User: The target is a Nudix hydrolase domain-containing protein from an Acidiferrobacteraceae bacterium.

Target sequence: MPTPTKIAVVVILESPGYWLMLKRSHPPNQGLYTPVGGKIENGESPHAAAIREVQEEAGLQIEVAHYCGLLVDSSPTDYNWICFVYRASVDYFAPPDCNEGTLTWVPIESLATLPTPVTDPYLYPRVLSGQPFFLNALYSKENDLIELTEEISDTRLFPE

Starting minibinder: GAEDLTPEEVEEEIEEYLINYNALVAFLDRDPDLDLKQAALFIGYLAEIFVYLDDLGEAGREVRERHVEKVRERARARGVDFEALYERARRER

Computed backbone of the complex, before any changes:
């Protein structure tokens, strides 16, 4: 794993039948949908960061987020991340304005059609099923996905 | 290599590794319900941080020496062979 790697969290906020998704206005992943989240701050645990990011981006105070799995992104560029994936069940609320982009409640059955980071089609089904995951994604210097493995099961997901 | 860095740049690198180290330890200490394979994967990342610290020279090795026993205890508590993970990380470096 190249270092120093940045640590981030994402938090999948779920109301019945829906996930709260952010259409990003800025790099990285500009124009793509992601869960709310961001980089950890110095001295912050991943769980504390998850709670803070939900408040900052969605305006919602939660007490607990549930760890789902890990996504590790590795590249020869500066795109090197360890991303902790959390989820939390919440009641529906009207999404506030968000400086990071546009928040939208997306039907779960529509997630596969969203423009997302290339790893997310592998990640979201595991969150939905409750299957733990540890995804290791390797990228080229052009930011193309070279390889994706699931390390708990030792399975290569891409290329098949 | 570390020989390409000023002492100040070495200290900046160490501080960034410590941010990651502290976050991973705090995650483990929240006691998530990890099975043995998952625990080994996380302890492996901590071992890799120590290998990178070693590569920064004496200052980095001193940081590893201050922290390594705490990681050994956490690995032992979870049935993970830290020394095997550290030696594998060194060979693959």
């Amino acid at each position: 794993m190249p270092t120093p790697t940045k640590i981030a969290v994402v938090v999948i906020l779920e109301s019945p039948g829906y996930w709260l998704m952010l259409k990003r206005s800025h790099p990285p992943n500009q124009g793509l949908y992601t869960p709310v989240g961001g980089k950890i701050e110095n001295g912050e645990s991943p769980h504390a960061a998850a709670i803070r990011e939900v408040q900052e981006e969605a305006g919602l105070q939660i007490e607990v987020a549930h760890y789902c799995g890990l996504l590790v992104d590795s590249s020869p560029t500066d795109y090197n991340w360890i991303c902790f994936v959390y989820r939390a069940s919440v009641d529906y609320f009207a999404p506030p304005d968000c400086n990071e982009g546009t928040l939208t409640w997306v039907p779960i059955e529509s997630l596969a059609t969203l423009p997302t980071p290339v790893t997310d089609p592998y990640l979201y089904p595991r969150v939905l099923s409750g299957q733990p995951f540890f995804l290791n994604a390797l990228y080229s210097k052009e930011n193309d996905l070279i390889e994706l493995t699931e390390e708990i099961s030792d399975t290569r997901l891409f290329p098949e | 290599g570390a020989e390409d860095l000023t002492p100040e740049e070495v200290e900046e690198e160490i501080e960034e590794y410590l941010i990651n180290y502290n976050a991973l330890v705090a995650f483990l200490d929240r006691d998530p319900d990890l099975d043995l394979k998952q625990a080994a994967l996380f302890i492996g990342y901590l071992a890799e941080i120590f290998v990178y610290l070693d590569d920064l020279g004496e200052a980095g090795r001193e940081v590893r020496e201050r922290h390594v026993e705490k990681v050994r205890e956490r690995a032992r508590a979870r049935g993970v062979d830290f020394e095997a993970l550290y030696e594998r990380a060194r060979r693959e470096r």

All structures and substitution effects here are inferred by computation, not measured.

In the model, does Phe27Met tighten or loosen the complex?

Model: It loosens the modelled complex, so the starting design remains the incumbent. On the binder's first helix, Phe27 rests against target Pro46, Tyr67 and Phe84. Methionine keeps those partners, but a flexible chain may fit this aromatic patch less snugly than a ring.

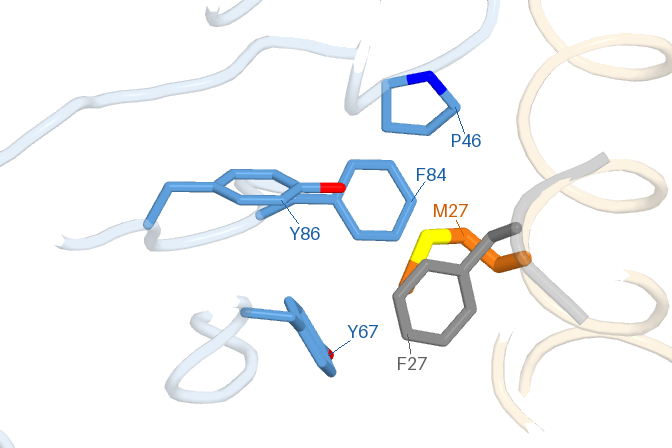
Phe27Met beside target Pro46, Tyr67 and Phe84, with the old side chain gray, the new one orange and target residues blue. Each close-up shows one of several predicted models, with close polar atoms joined by dashes; a bond that most other predictions lack is treated as absent in the text.

User: Does Gln38Phe + Leu41Ile + Glu48Tyr make the binder stick better?

Model: No, predicted binding is much worse. On the second helix, position 38 trades target Ile152 for Leu70, Ile82 and Phe84, while 41 loses Glu151 and Ile152 and gains Val72. Tyr48 reaches target Pro2, but the binder shifts, and its Asn20 loses a hydrogen bond to target Thr5's backbone.

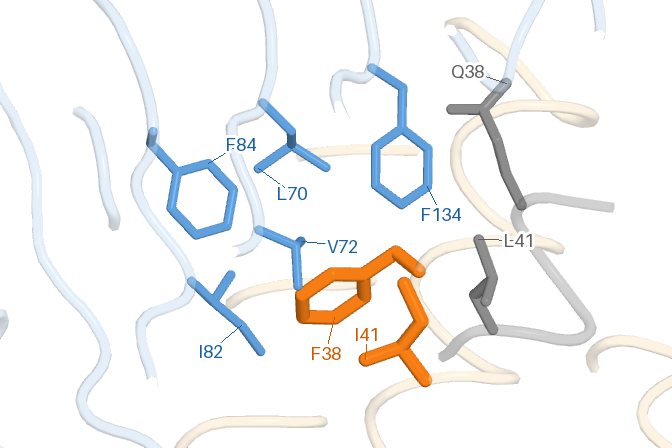
Leu41Ile and Gln38Phe near target Leu70, Val72, Ile82, Phe84 and Phe134, with the old binder overlaid on the new pose.

User: Would one expect Ala23Phe + Ala26Gln + Phe27Met to bind less well than the incumbent?

Model: Yes, far weaker binding is expected, with no reliable placement on the target. The binder's Ala23 and Ala26 lie against target Pro46 and Ser45, respectively. Larger side chains may crowd that loop and helix, compounding the loss of Phe27.

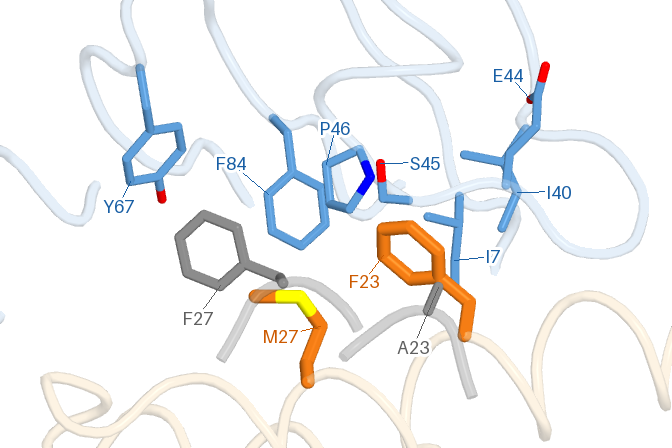
Ala23Phe and Phe27Met near target Ile40, Ser45, Pro46, Tyr67 and Phe84.

User: What happens to binding with Ile19Gln + Phe27Leu + Arg30Phe?

Model: Predicted binding drops sharply, and the docking becomes uncertain. This mutant replaces Ile19, which touches target Asn42, along with the Phe27 ring and Arg30, which hydrogen-bonds to target His47. Their individual effects cannot be separated.

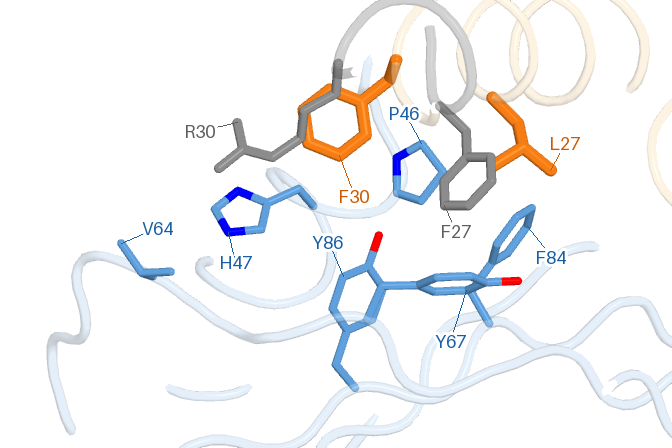
Phe27Leu and Arg30Phe near target Pro46, His47, Tyr67 and Phe84.

User: Would Leu24Arg + Ala26Gln + Leu41Met bind less well?

Model: Yes, much less well in the prediction, which finds no convincing arrangement. The binder's Leu24 grazes target Phe84, so arginine might bring charge into a hydrophobic area. Enlarging Ala26, or altering Leu41 against target Phe134, Glu151 and Ile152, could also contribute.

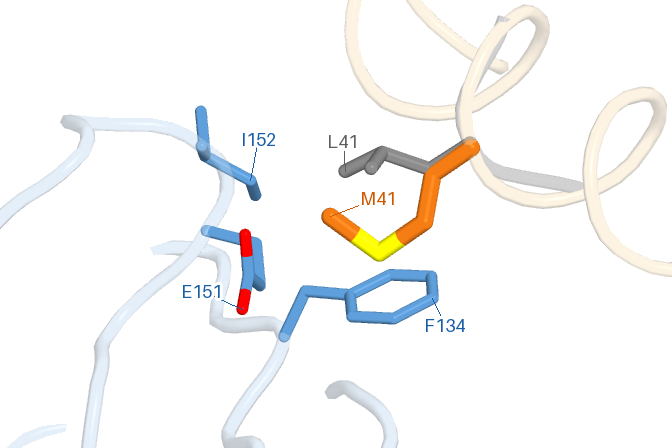
Leu41Met beside target Phe134, Glu151 and Ile152, with the mutant overlaid on the earlier pose.

User: Does Asn20Ser + Leu34Phe + Glu48Tyr improve or worsen binding?

Model: It greatly worsens predicted binding. Asn20 hydrogen-bonds to target Thr5 and leans on Ile7, whereas serine only brushes them. Phe34, in a binder loop, finds no lasting partner, and Tyr48 scarcely reaches target Pro2. The binder shifts, taking its Lys37 and Gln38 off target Ile152.

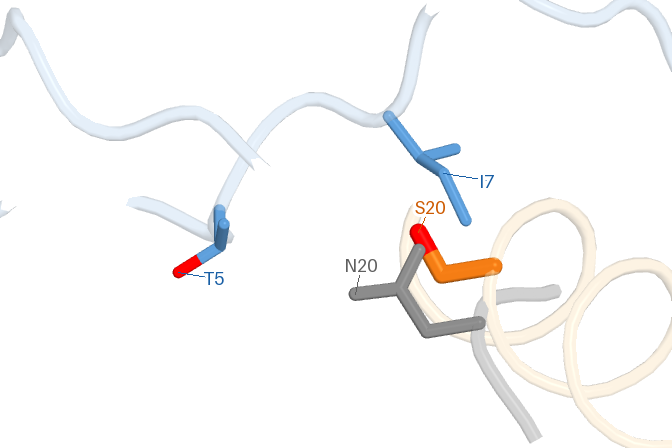
Asn20Ser beside target Thr5 and Ile7.

User: Does Phe27Tyr tighten or loosen the modelled complex?

Model: It loosens it greatly, leaving the binder's position unresolved. Tyrosine adds only a hydroxyl, which suggests that the site among target Pro46, Tyr67 and Phe84 lacks room or a partner for a polar tip.

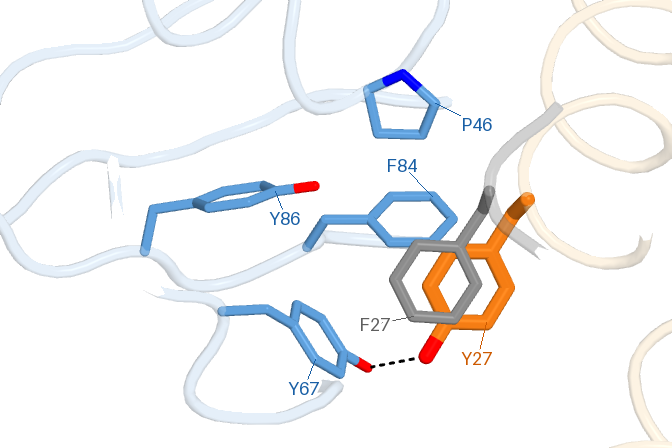
Phe27Tyr beside target Pro46, Tyr67, Phe84 and Tyr86.

User: Does Phe27Val make the binder stick better?

Model: No, predicted binding is far worse, again without a dependable docking. Valine is hydrophobic but probably too short to span the patch that phenylalanine covers.

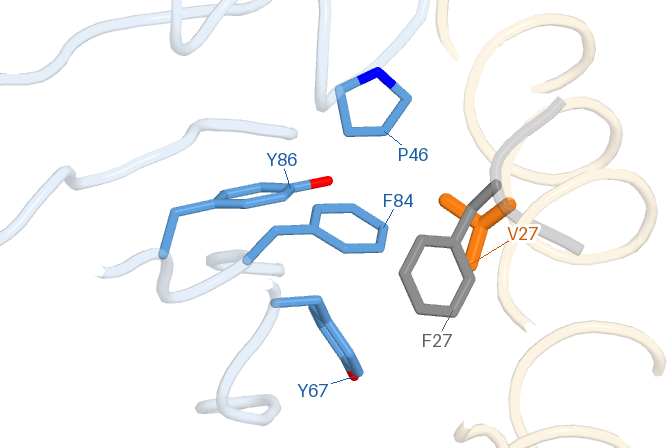
Phe27Val beside target Pro46, Tyr67, Phe84 and Tyr86.

User: Would one anticipate weaker binding from Glu13Arg + Asn20Ser + Arg88Lys?

Model: No, comparable binding is predicted, and the starting design stays. On the first helix, Glu13 only skims target Pro4, while arginine lies against it and hydrogen-bonds to Pro2's backbone. Ser20 this time preserves the bond to target Thr5, and position 88 has no steady contact either way.

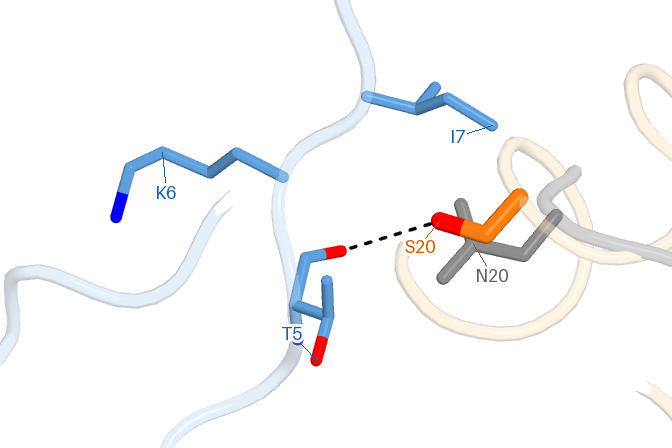
Asn20Ser beside target Thr5, Lys6 and Ile7.

User: What happens with Glu13Tyr?

Model: Predicted binding increases, and this mutant becomes the incumbent. Where glutamate hardly meets the target, tyrosine settles against its Met1 and Pro4. Aromatic rings stack well on proline, which plausibly explains the gain.

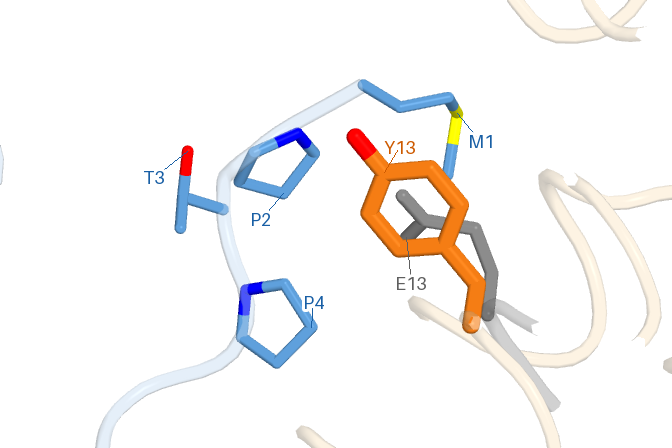
Glu13Tyr beside target Met1, Pro2, Thr3 and Pro4.

User: Would adding Asn20Ala make it bind less well?

Model: Yes, far less well in the model, so it is not kept. Alanine still touches target Ile7 but cannot hydrogen-bond to Thr5's backbone, which may be the cost in this setting.

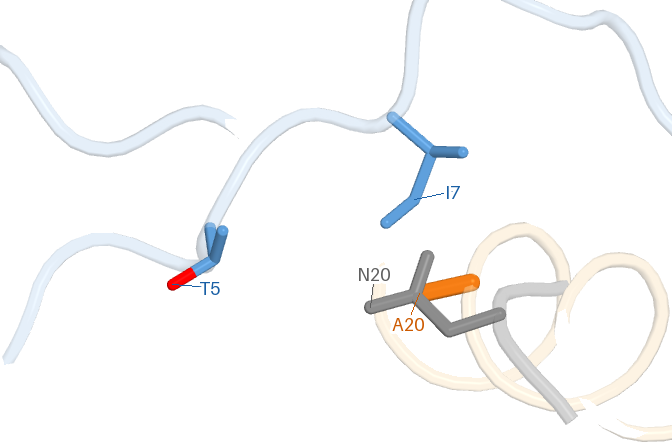
Asn20Ala beside target Thr5 and Ile7.

User: Does Val10Ile + Asn20Ala + Tyr45Gln improve or worsen binding?

Model: It improves predicted binding, and all three substitutions join Tyr13 in the new incumbent. Ala20 again lacks the hydrogen bond, so that bond is not essential. On the second helix, Gln45 keeps Tyr45's contact with target Phe134 but gives up Val72, while position 10 has no steady contact before or after.

The binder's Ala23 gains target Ile7 and its Leu24 gains Phe84, although Tyr13 loses Met1. A smaller residue at 45 might let the helices sit closer, but neither Gln45 nor Ile10 is tested alone.

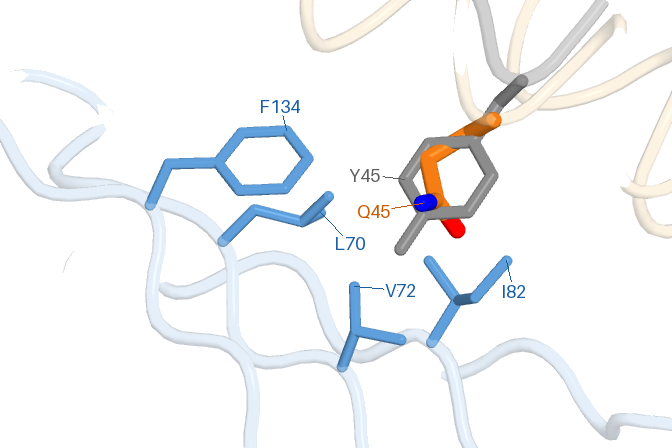
Tyr45Gln near target Leu70, Val72, Ile82 and Phe134.

User: Does Arg30Asn tighten or loosen the complex?

Model: Neither; modelled binding is about the same, and the incumbent stands. Arg30 now merely rests on target His47, and the shorter asparagine loses that contact, suggesting it contributes little.

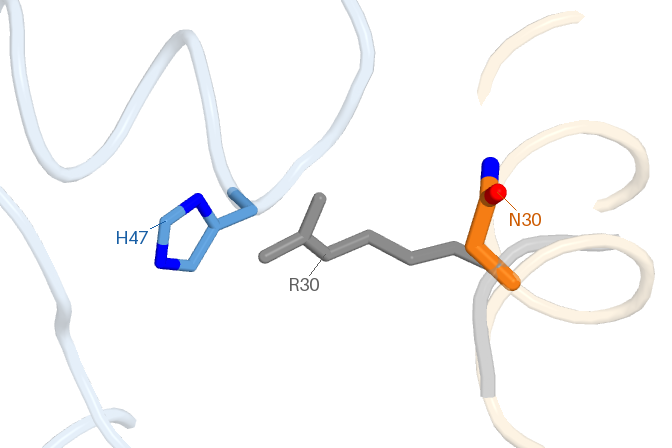
Arg30Asn beside target His47.

User: Does Leu41Phe make the binder stick better?

Model: No, predicted binding is much worse. The ring keeps target Phe134 and reaches Leu70, Val72 and Ile82, but abandons Glu151 and Ile152. The binder's Tyr13 also loses target Pro4, and its Ala23 loses Ile7 and Pro46. Despite new contacts, the extra bulk seems to unsettle the first helix.

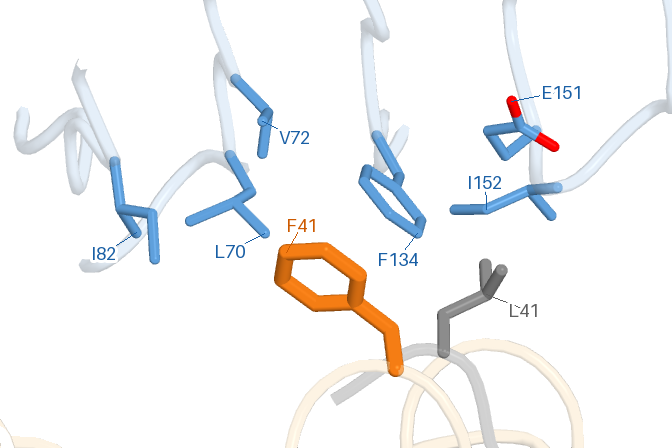
Leu41Phe among target Leu70, Val72, Ile82, Phe134, Glu151 and Ile152.

User: Would one expect Gln38Arg to bind less well than the incumbent?

Model: Yes, far weaker binding is expected, with no trustworthy placement. The binder's Gln38 lies against target Ile152. A longer, charged side chain may suit that hydrophobic neighbor poorly, though the contacts do not establish the cause.

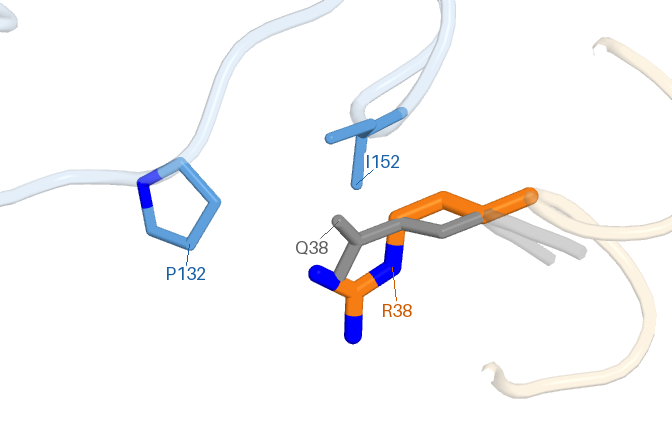
Gln38Arg near target Pro132 and Ile152.

User: What happens with Ala20Val?

Model: Predicted binding stays roughly level, so Ala20 remains. Both side chains touch target Ile7, and valine's additional methyl groups appear to fit without adding anything useful.

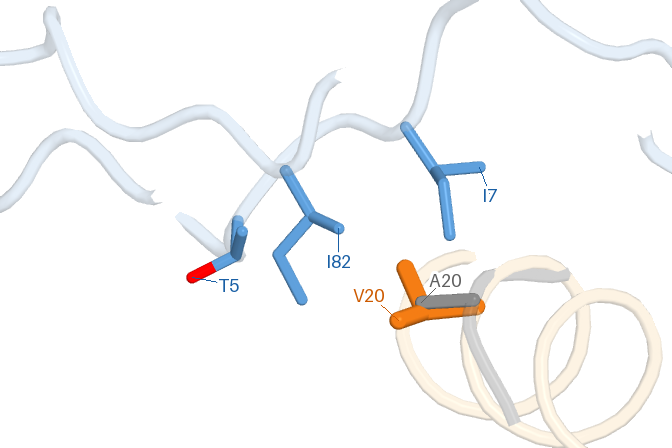
Ala20Val near target Thr5, Ile7 and Ile82.

User: Would Tyr17Leu + Ala23Glu + Phe27Tyr bind less well?

Model: Yes, predicted binding is much weaker, and the binder cannot be placed with confidence. The mutant removes Tyr17's ring from target Pro4 and puts a charge where Ala23 meets target Ile7, Ile40 and Pro46. Phe27Tyr is already damaging alone in the starting design, so the others' share is unknown.

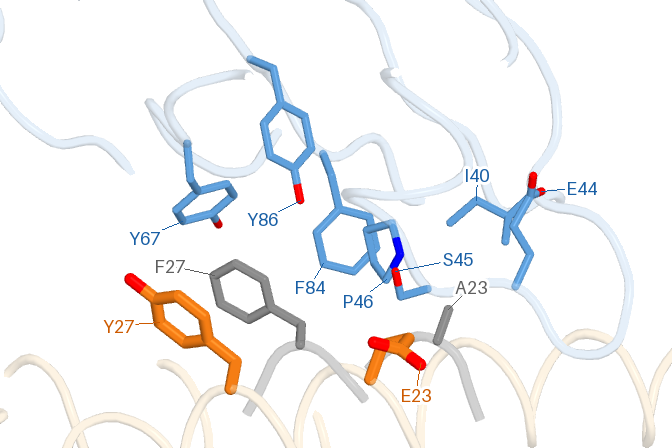
Phe27Tyr and Ala23Glu near target Ile40, Pro46, Tyr67 and Phe84.

User: Which design is best overall?

Model: The incumbent carrying Val10Ile + Glu13Tyr + Asn20Ala + Tyr45Gln, which is predicted to bind far better than the starting design.

Final sequence: GAEDLTPEEIEEYIEEYLIAYNALVAFLDRDPDLDLKQAALFIGQLAEIFVYLDDLGEAGREVRERHVEKVRERARARGVDFEALYERARRER

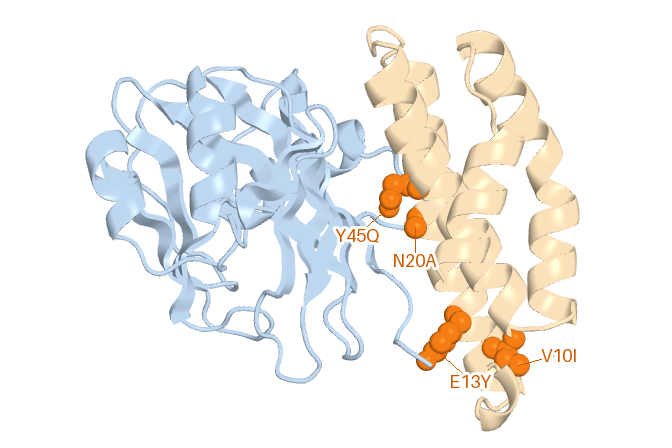
The final complex, with the target pale blue, the binder pale orange and side chains that differ from the start as orange spheres.

User: What does this target want from a binder?

Model: The predictions favor two helices covering a largely hydrophobic surface. On the binder's first helix, they favor phenylalanine at 27 against target Pro46, Tyr67 and Phe84, and tyrosine at 13 beside Pro4. The best design also retains Tyr17 on Pro4, has Glu16 forming a salt bridge with target Lys39, and keeps alanine at 23 and 26, where larger residues fare badly but are tried only in combinations.

On the second helix, the predictions favor Leu41 against target Phe134, Glu151 and Ile152, and Gln38 beside Ile152. Phe42, never varied, covers target Tyr67, Leu70, Phe84 and Phe134.

Binder position 30 tolerates asparagine. Position 20 accepts alanine or valine alongside Ile10 and Gln45, but alanine is costly without that pair. The clearest things to avoid are methionine, tyrosine or valine at 27, phenylalanine at 41 and arginine at 38.